User: The target is a TlpA family protein disulfide reductase from Gammaproteobacteria.

Target sequence: MKRNLLRLLWSTTLVLGSWANSVSADAVQTLQQQLQQAHGKVVYLDFWASWCKPCRYSFPWMNEMKAKYESEGLVVITVNLDKDAELARQFLQENPADFAILYDPEGATAKKYKLKGMPMSFVFNRSGQPVSGHVGFNDSKKAEYEAELVKWLAVKNTD

Starting minibinder: MKMTEEDREEFKKLLKKVFKALDNGDEEKVYKKDFKKLLDLLEKYVDDEDEYNKFHKDRLEGRVNDDDPDPNDYVILLFLQQQLLN

Predicted structure:
């Protein structure tokens, strides 16, 4: 009687082995991992969605910043907040991205980072600390935005 | 079409209330009637010929009928802010 119960427990563990196919890392955890992997680099983090018309103005600028400063330690990471990936894909056909895109259809990163506007950006220093950012994207402030990146790129790695 | 000043102030107050509740984990303070008011403002002021506006309108209609918290409510609020406050 006791040995039959142990065999029943052992045989029930096989059913759950395929769950990995249907589960991606949640977007908050994935973003935190990407930020951790970027330690020693300056990160420009941008949140965007297809319904955010001003977001299209930041994309050429972000491509330019990546091209210009990647060799100096800039990483551009973006988070897409569209629930429907097709809407994001249509946006990207019109607004090409040369930078990384993390898809967050559940919106968990928007809540975690307490976004209050779109687009929303953050600058992380080489130690992974948030040091700057802005809500919105204003073409007349592009030089100011770039100067902020240059400021933090000039700061040496700290132990 | 621009919002009246009365509706704009009501929307700002409601938006602040709901964001604060979501930020603090007080989802029980976000009522079905609050989402109903947000839906009414969207229908009044936002043209649903735009595919994006129609998609998010349909999502908000679903939320009016659902009492359970949804992390995506945060993104719905960001959408409404973009559309109504420009």
């Amino acid at each position: 009687m006791k040995r039959n119960l142990l065999r029943l427990l052992w045989s029930t563990t096989l059913v759950l082995g395929s769950w990995a196919n249907s589960v991606s890392a949640d977007a908050v955890q994935t973003l935190q991992q990407q930020l951790q992997q970027a330690h020693g680099k300056v990160v420009y983090l941008d949140f965007w969605a297809s319904w955010c018309k001003p977001c299209r103005y930041s994309f050429p600028w972000m491509n330019e910043m990546k091209a210009k400063y990647e060799s100096e330690g800039l990483v551009v990471i973006t988070v897409n907040l569209d629930k429907d990936a097709e809407l994001a894909r249509q946006f990207l056909q019109e607004n090409p991205a040369d930078f990384a895109i993390l898809y967050d259809p559940e919106g968990a990163t928007a809540k975690k980072y307490k976004l209050k506007g779109m687009p929303m950006s953050f600058v992380f220093n080489r130690s992974g600390q948030p040091v700057s950012g802005h809500v919105g994207f204003n073409d007349s402030k592009k030089a100011e935005y770039e100067a902020e990146l240059v400021k933090w790129l000039a700061v040496k790695n700290t132990d | 079409m621009k919002m009246t000043e009365e509706d704009r102030e009501e929307f700002k107050k409601l938006l602040k209330k709901v964001f604060k509740a979501l930020d603090n984990g007080d989802e029980e303070k976000v009522y079905k009637k609050d989402f109903k008011k947000l839906l009414d403002l969207l229908e009044k002021y936002v043209d649903d010929e735009d595919e994006y506006n129609k998609f998010h309108k349909d999502r908000l209609e679903g939320r009016v009928n659902d009492d359970d918290p949804d992390p995506n409510d945060y993104v719905i609020l960001l959408f409404l802010q973009q559309q109504l406050l420009n």

All structures and outcomes here are computed predictions, not measurements.

The first variant carries L22Q, V75Y, F79M and Q82I. Binder Leu22 grazes target Lys111, Val75 meets target Leu81, and Phe79 and Gln82 lie against target Trp51, with Gln82 also reaching target Pro54. Does it retain, exceed or fall short of the starting design's binding?

Expert: It is predicted to fall far short, with no reliable pose. Tyrosine may be too bulky at 75, but no substitution is isolated.

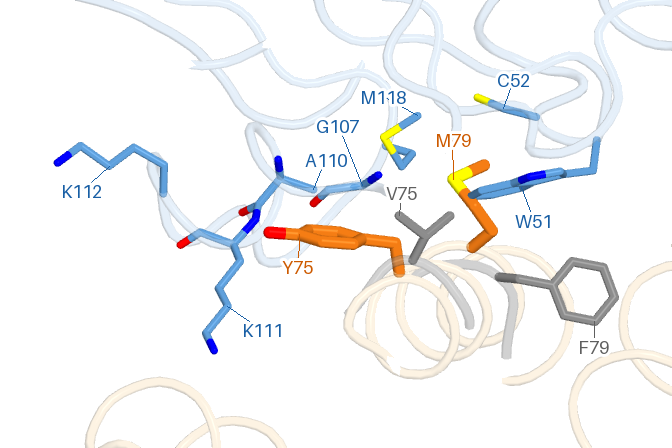
V75Y and F79M overlaid on the earlier pose near target Trp51 and Met118, with old side chains gray, new ones orange and target residues blue. These views use one predicted model apiece and draw its polar contacts as dashes; the text goes by what most predictions agree on, which may be fewer bonds.

User: What do F19Q and F79L do to binding? These phenylalanines rest on target Lys116 and Trp51, respectively.

Expert: They sharply weaken predicted binding, leaving the binder's placement uncertain. Both rings may supply nonpolar surface that their replacements cannot match.

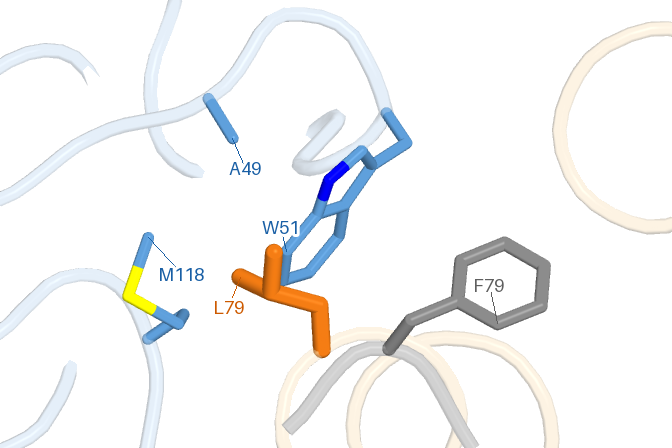
F79L overlaid on the earlier pose, beside target Trp51 and Met118.

User: Before I order E27K, Y52F and L78E, do they hurt binding? Glu27 forms a salt bridge with target Lys111, Tyr52 contacts target Ser50, Trp51 and Leu87, and Leu78 lies along target Leu115 through Met118.

Expert: Yes, predicted binding suffers badly, and no dependable pose emerges. Likely costs are reversing a paired charge and burying a carboxylate where leucine sat.

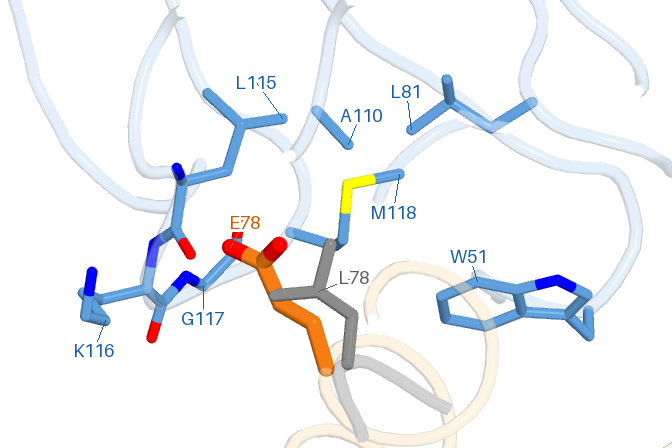
L78E overlaid on the earlier pose, along target Leu115 through Met118.

User: If built, would a variant with I76F, Q82S, Q83K and N86M beat the starting design? Gln82 touches target Trp51 and Pro54, Gln83 brushes that tryptophan, and the others lack steady target contacts.

Expert: Most likely, yes, and it becomes the running best. Ser82 keeps target Trp51 but loses Pro54, while the other new residues make no steady contact. Binder Tyr52 replaces His56 in hydrogen bonding to target Trp51. These contacts don't clearly explain the gain.

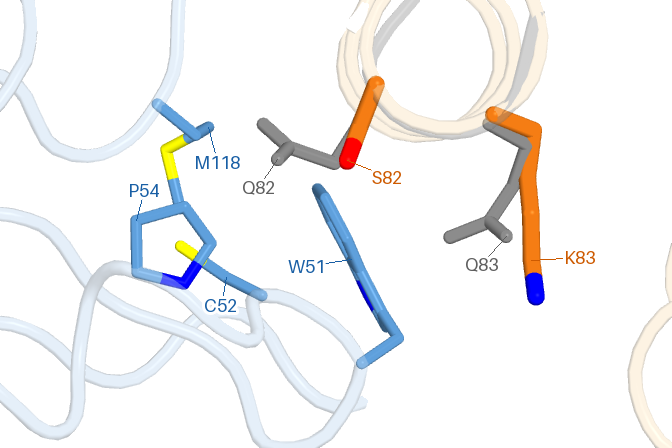
Q82S and Q83K near target Trp51 and Pro54.

User: Do D23E, F79Y and S82Q improve complementarity? Asp23 touches target Lys114 and pairs with target Lys116, while Phe79 and Ser82 contact target Trp51.

Expert: No, predicted binding is about unchanged, so the running best stays. Glu23 and Tyr79 preserve the contacts, probably because they keep the charge and the ring. Gln82 regains target Pro54, perhaps offset by binder Tyr74 and Leu78 losing contacts with target Lys116.

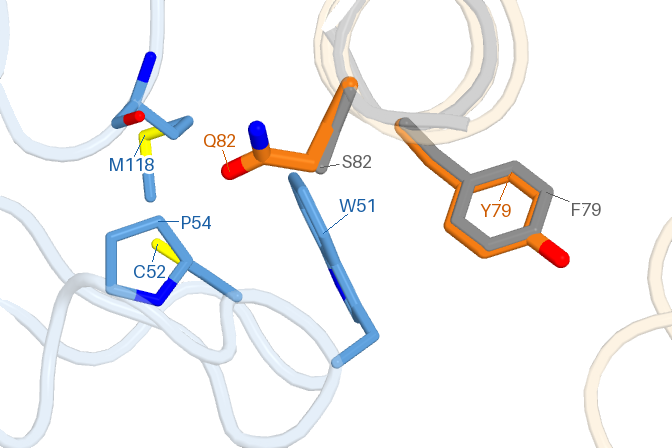
S82Q and F79Y near target Trp51 and Pro54.

User: Would K2E, V75F, F79S and Q81I be a gain or a loss? Lys2 has no steady target partner, Val75 meets target Leu81 and Gly107, Phe79 meets target Trp51, and Gln81 hydrogen bonds to target Lys116's backbone.

Expert: A large predicted loss, without a trustworthy pose. Crowding at 75, removing the ring at 79 and forfeiting the hydrogen bond could each contribute.

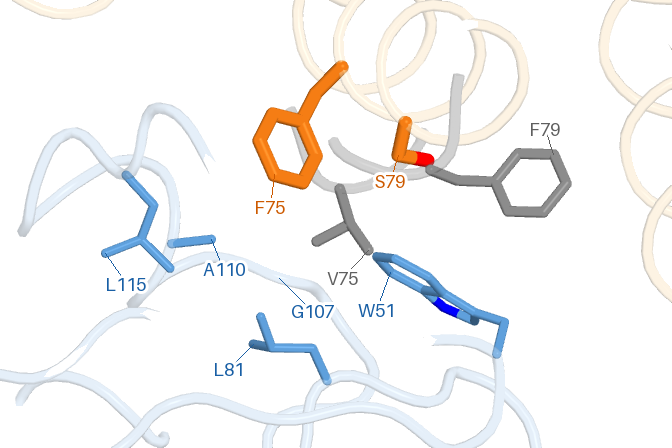
V75F and F79S overlaid on the earlier pose, near target Trp51 and Leu81.

User: Does the L41F, L42F variant match, exceed or trail the running best? Neither leucine steadily touches the target.

Expert: It exceeds it in predicted binding and becomes the running best. Neither phenylalanine steadily touches the target either, so contacts don't explain this. Larger side chains might improve the binder's internal packing.

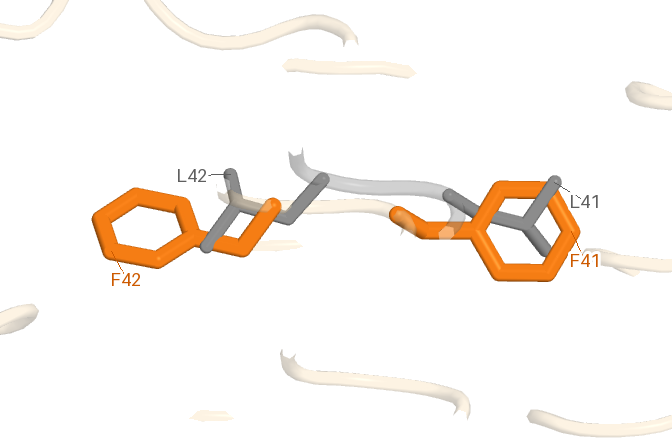
L41F and L42F, with no target residue close enough to draw.

User: What do F19L, F55E, V75Y and S82I do to binding? On the target, these positions respectively contact Lys116, Lys83, Leu81 with Gly107, and Trp51.

Expert: They greatly weaken modelled binding, and the pose is unresolved. Every variant with a ring at 75 has fared poorly, which suggests limited room, though losing two phenylalanines could also matter.

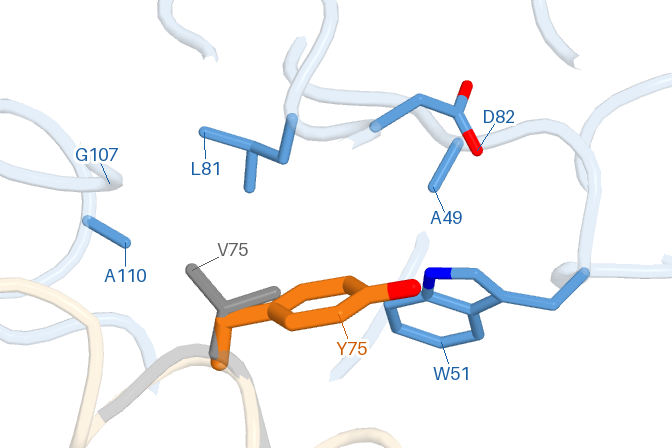
V75Y overlaid on the earlier pose, near target Leu81 and Gly107.

User: Before F35W, H56G and V75T go on the order sheet, do they hurt binding? Only Val75 has steady target contacts, with Leu81 and Gly107.

Expert: Yes, predicted binding drops steeply. Thr75 keeps only target Leu81, binder Phe19 leaves target Lys116, and binder Asn72 loses its hydrogen bond to target Pro105. Tryptophan might distort the binder, but the cause isn't isolated.

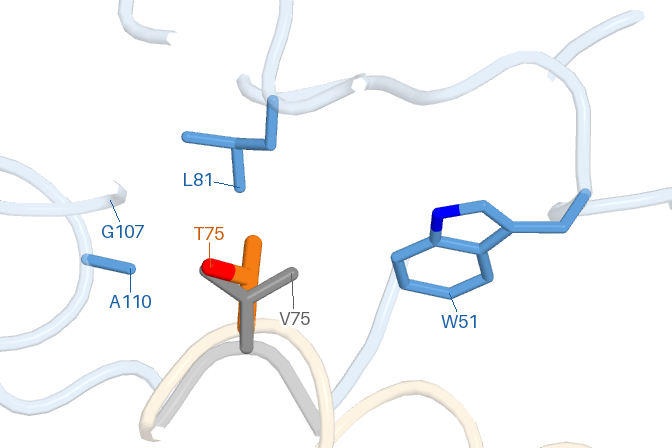
V75T among target Trp51, Leu81, Gly107 and Ala110.

User: Would just F35W and V75T beat the running best? Again, Phe35 lacks steady target contact, and Val75 meets target Leu81 and Gly107.

Expert: Probably not; it is predicted to fall far short. Thr75 only skims the target, and binder Asn72 loses its backbone hydrogen bond with target Glu106. The drop therefore doesn't require H56G, though either remaining substitution could be responsible.

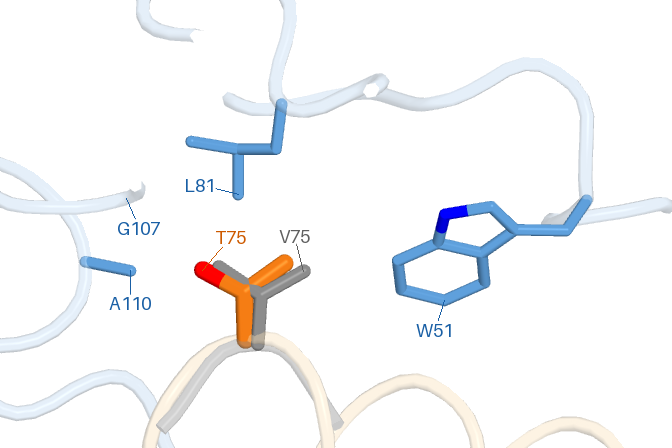
V75T beside target Leu81 and Gly107.

User: Do F19V, Y52N, N72T and L78N improve complementarity? Phe19 touches target Lys116, Tyr52 meets target Trp51 and Leu87, Asn72 hydrogen bonds to the target backbone at Pro105 and Glu106, and Leu78 covers target Leu115 through Met118.

Expert: No, computed binding worsens greatly, with no credible pose. Smaller or more polar side chains probably give up nonpolar packing at several sites.

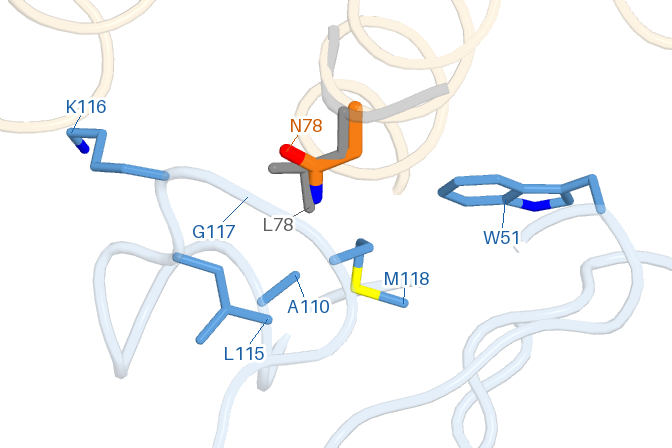
L78N overlaid on the earlier pose, along target Leu115 through Met118.

User: Are L22E, Y52F, L78Y and Q81W a gain or a loss? Leu22 grazes target Lys111, and Leu78 lines the target's 115–118 loop. Tyr52 and Gln81 hydrogen bond to target Trp51 and target Lys116's backbone, respectively.

Expert: A heavy predicted loss, with no convincing placement. Large rings at 78 and 81 may crowd that loop, and Phe52 lacks tyrosine's hydrogen-bonding hydroxyl.

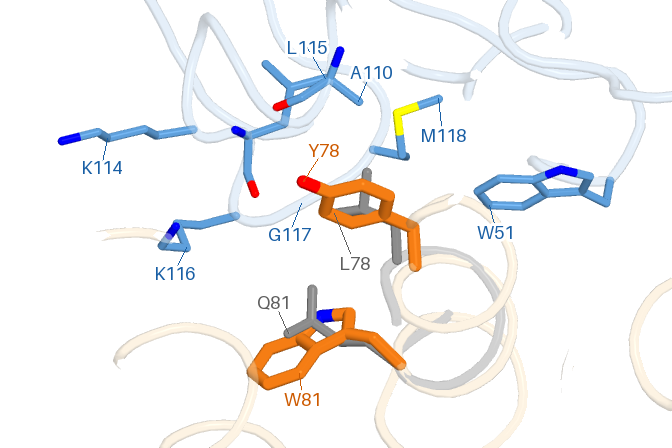
L78Y and Q81W overlaid on the earlier pose, near target Lys114 through Met118.

User: Does the H56G, V64K, V75T variant retain, exceed or fall short of the running best's binding? His56 and Val64 lack steady target contacts, while Val75 touches target Leu81 and Gly107.

Expert: It is predicted to exceed it and becomes the running best. Thr75 rests on target Leu81, while Gly56 and Lys64 have no steady partners. Binder Lys54 gains a salt bridge with target Asp84, and Tyr52 trades its hydrogen bond to target Trp51 for one to target Phe91's backbone, so the benefit may be indirect. F35W now looks the likelier cause of the losses it shared with V75T, unless V64K compensates for threonine.

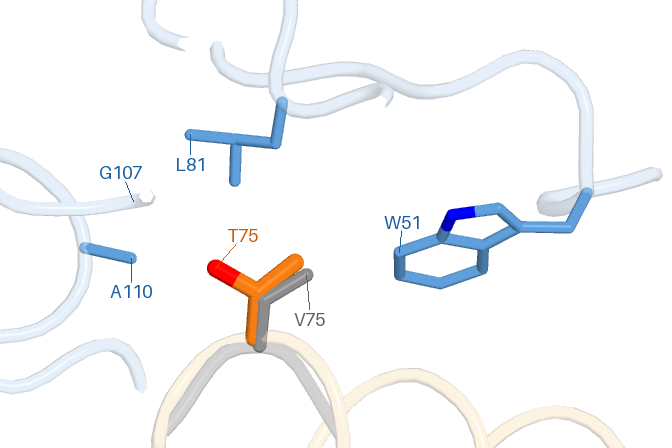
V75T near target Trp51 and Leu81.

User: What do E51D, K54R and F79L do to binding? Glu51 hydrogen bonds to target Gln90, Lys54 engages target Asp84 and Leu87, and Phe79 meets target Trp51.

Expert: They weaken predicted binding severely, and the pose shifts. Asp51 merely brushes target Trp51, Arg54 keeps target Leu87 without the salt bridge, and binder Tyr52 loses contacts. Leu79 still touches target Trp51. Preserving charge may not suffice when side-chain reach changes.

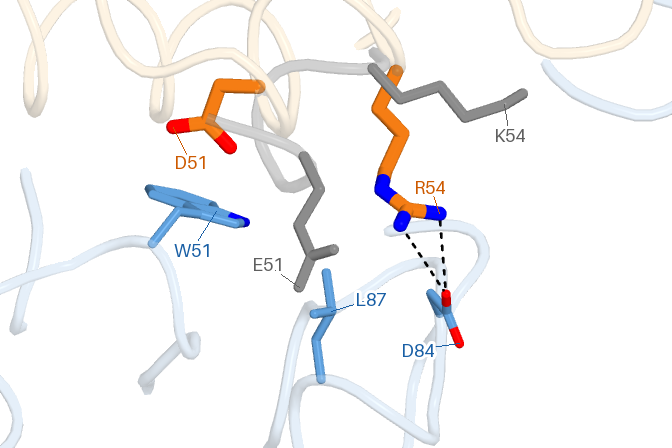
K54R and E51D near target Asp84 and Leu87, with the old binder overlaid on the new pose.

User: Before I order L22I, F55L and L78I, do they hurt binding? Leu22 skims target Lys111, Phe55 contacts target Trp51 and Lys83, and Leu78 spans target Leu115 through Met118.

Expert: Yes, binding is expected to suffer greatly. Ile22 settles against target Lys111, but Leu55 only grazes target Leu87, Ile78 loses target Lys116, and binder Lys54 loses its salt bridge. All three remain hydrophobic, so shape probably matters.

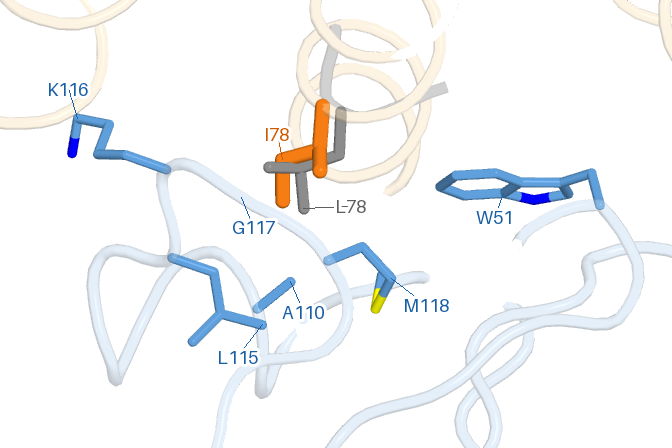
L78I along target Leu115 through Met118.

User: Which design is best overall?

Expert: The one carrying L41F, L42F, H56G, V64K, V75T, I76F, Q82S, Q83K and N86M. Its predicted binding is far better than the start's, with a confidently modelled interface.

Final sequence: MKMTEEDREEFKKLLKKVFKALDNGDEEKVYKKDFKKLLDFFEKYVDDEDEYNKFGKDRLEGRKNDDDPDPNDYTFLLFLQSKLLM

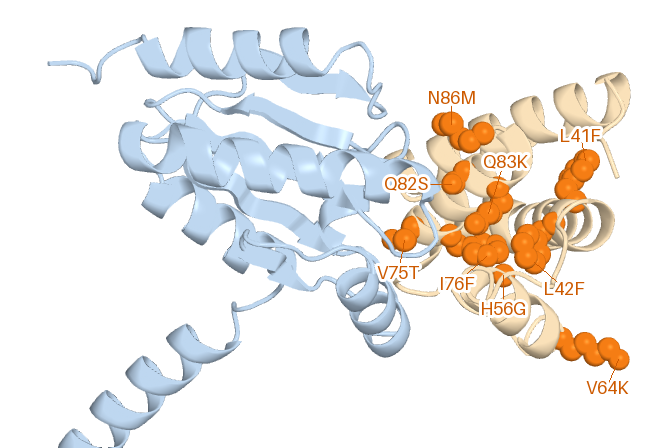
The final complex, with the target pale blue, the binder pale orange and changed side chains as orange spheres.

User: What does this target want from a binder?

Expert: The predictions favor aromatic rings at binder 55 and 79 against target Trp51, and a compact threonine or valine at 75 against target Leu81. Along the target's 115–118 loop, they favor leucine at 78, flanked by Tyr74 and Gln81 hydrogen bonding to the target backbone. Binder Tyr52 and Asn72 also bond to that backbone, while binder Glu51 and Lys54 pair with target Gln90 and Asp84.

They disfavor rings at binder 75, tryptophan at 35, and replacing Leu78 or the aromatic rings at 19, 55 and 79. Because the substitutions come in groups, each preference remains an inference.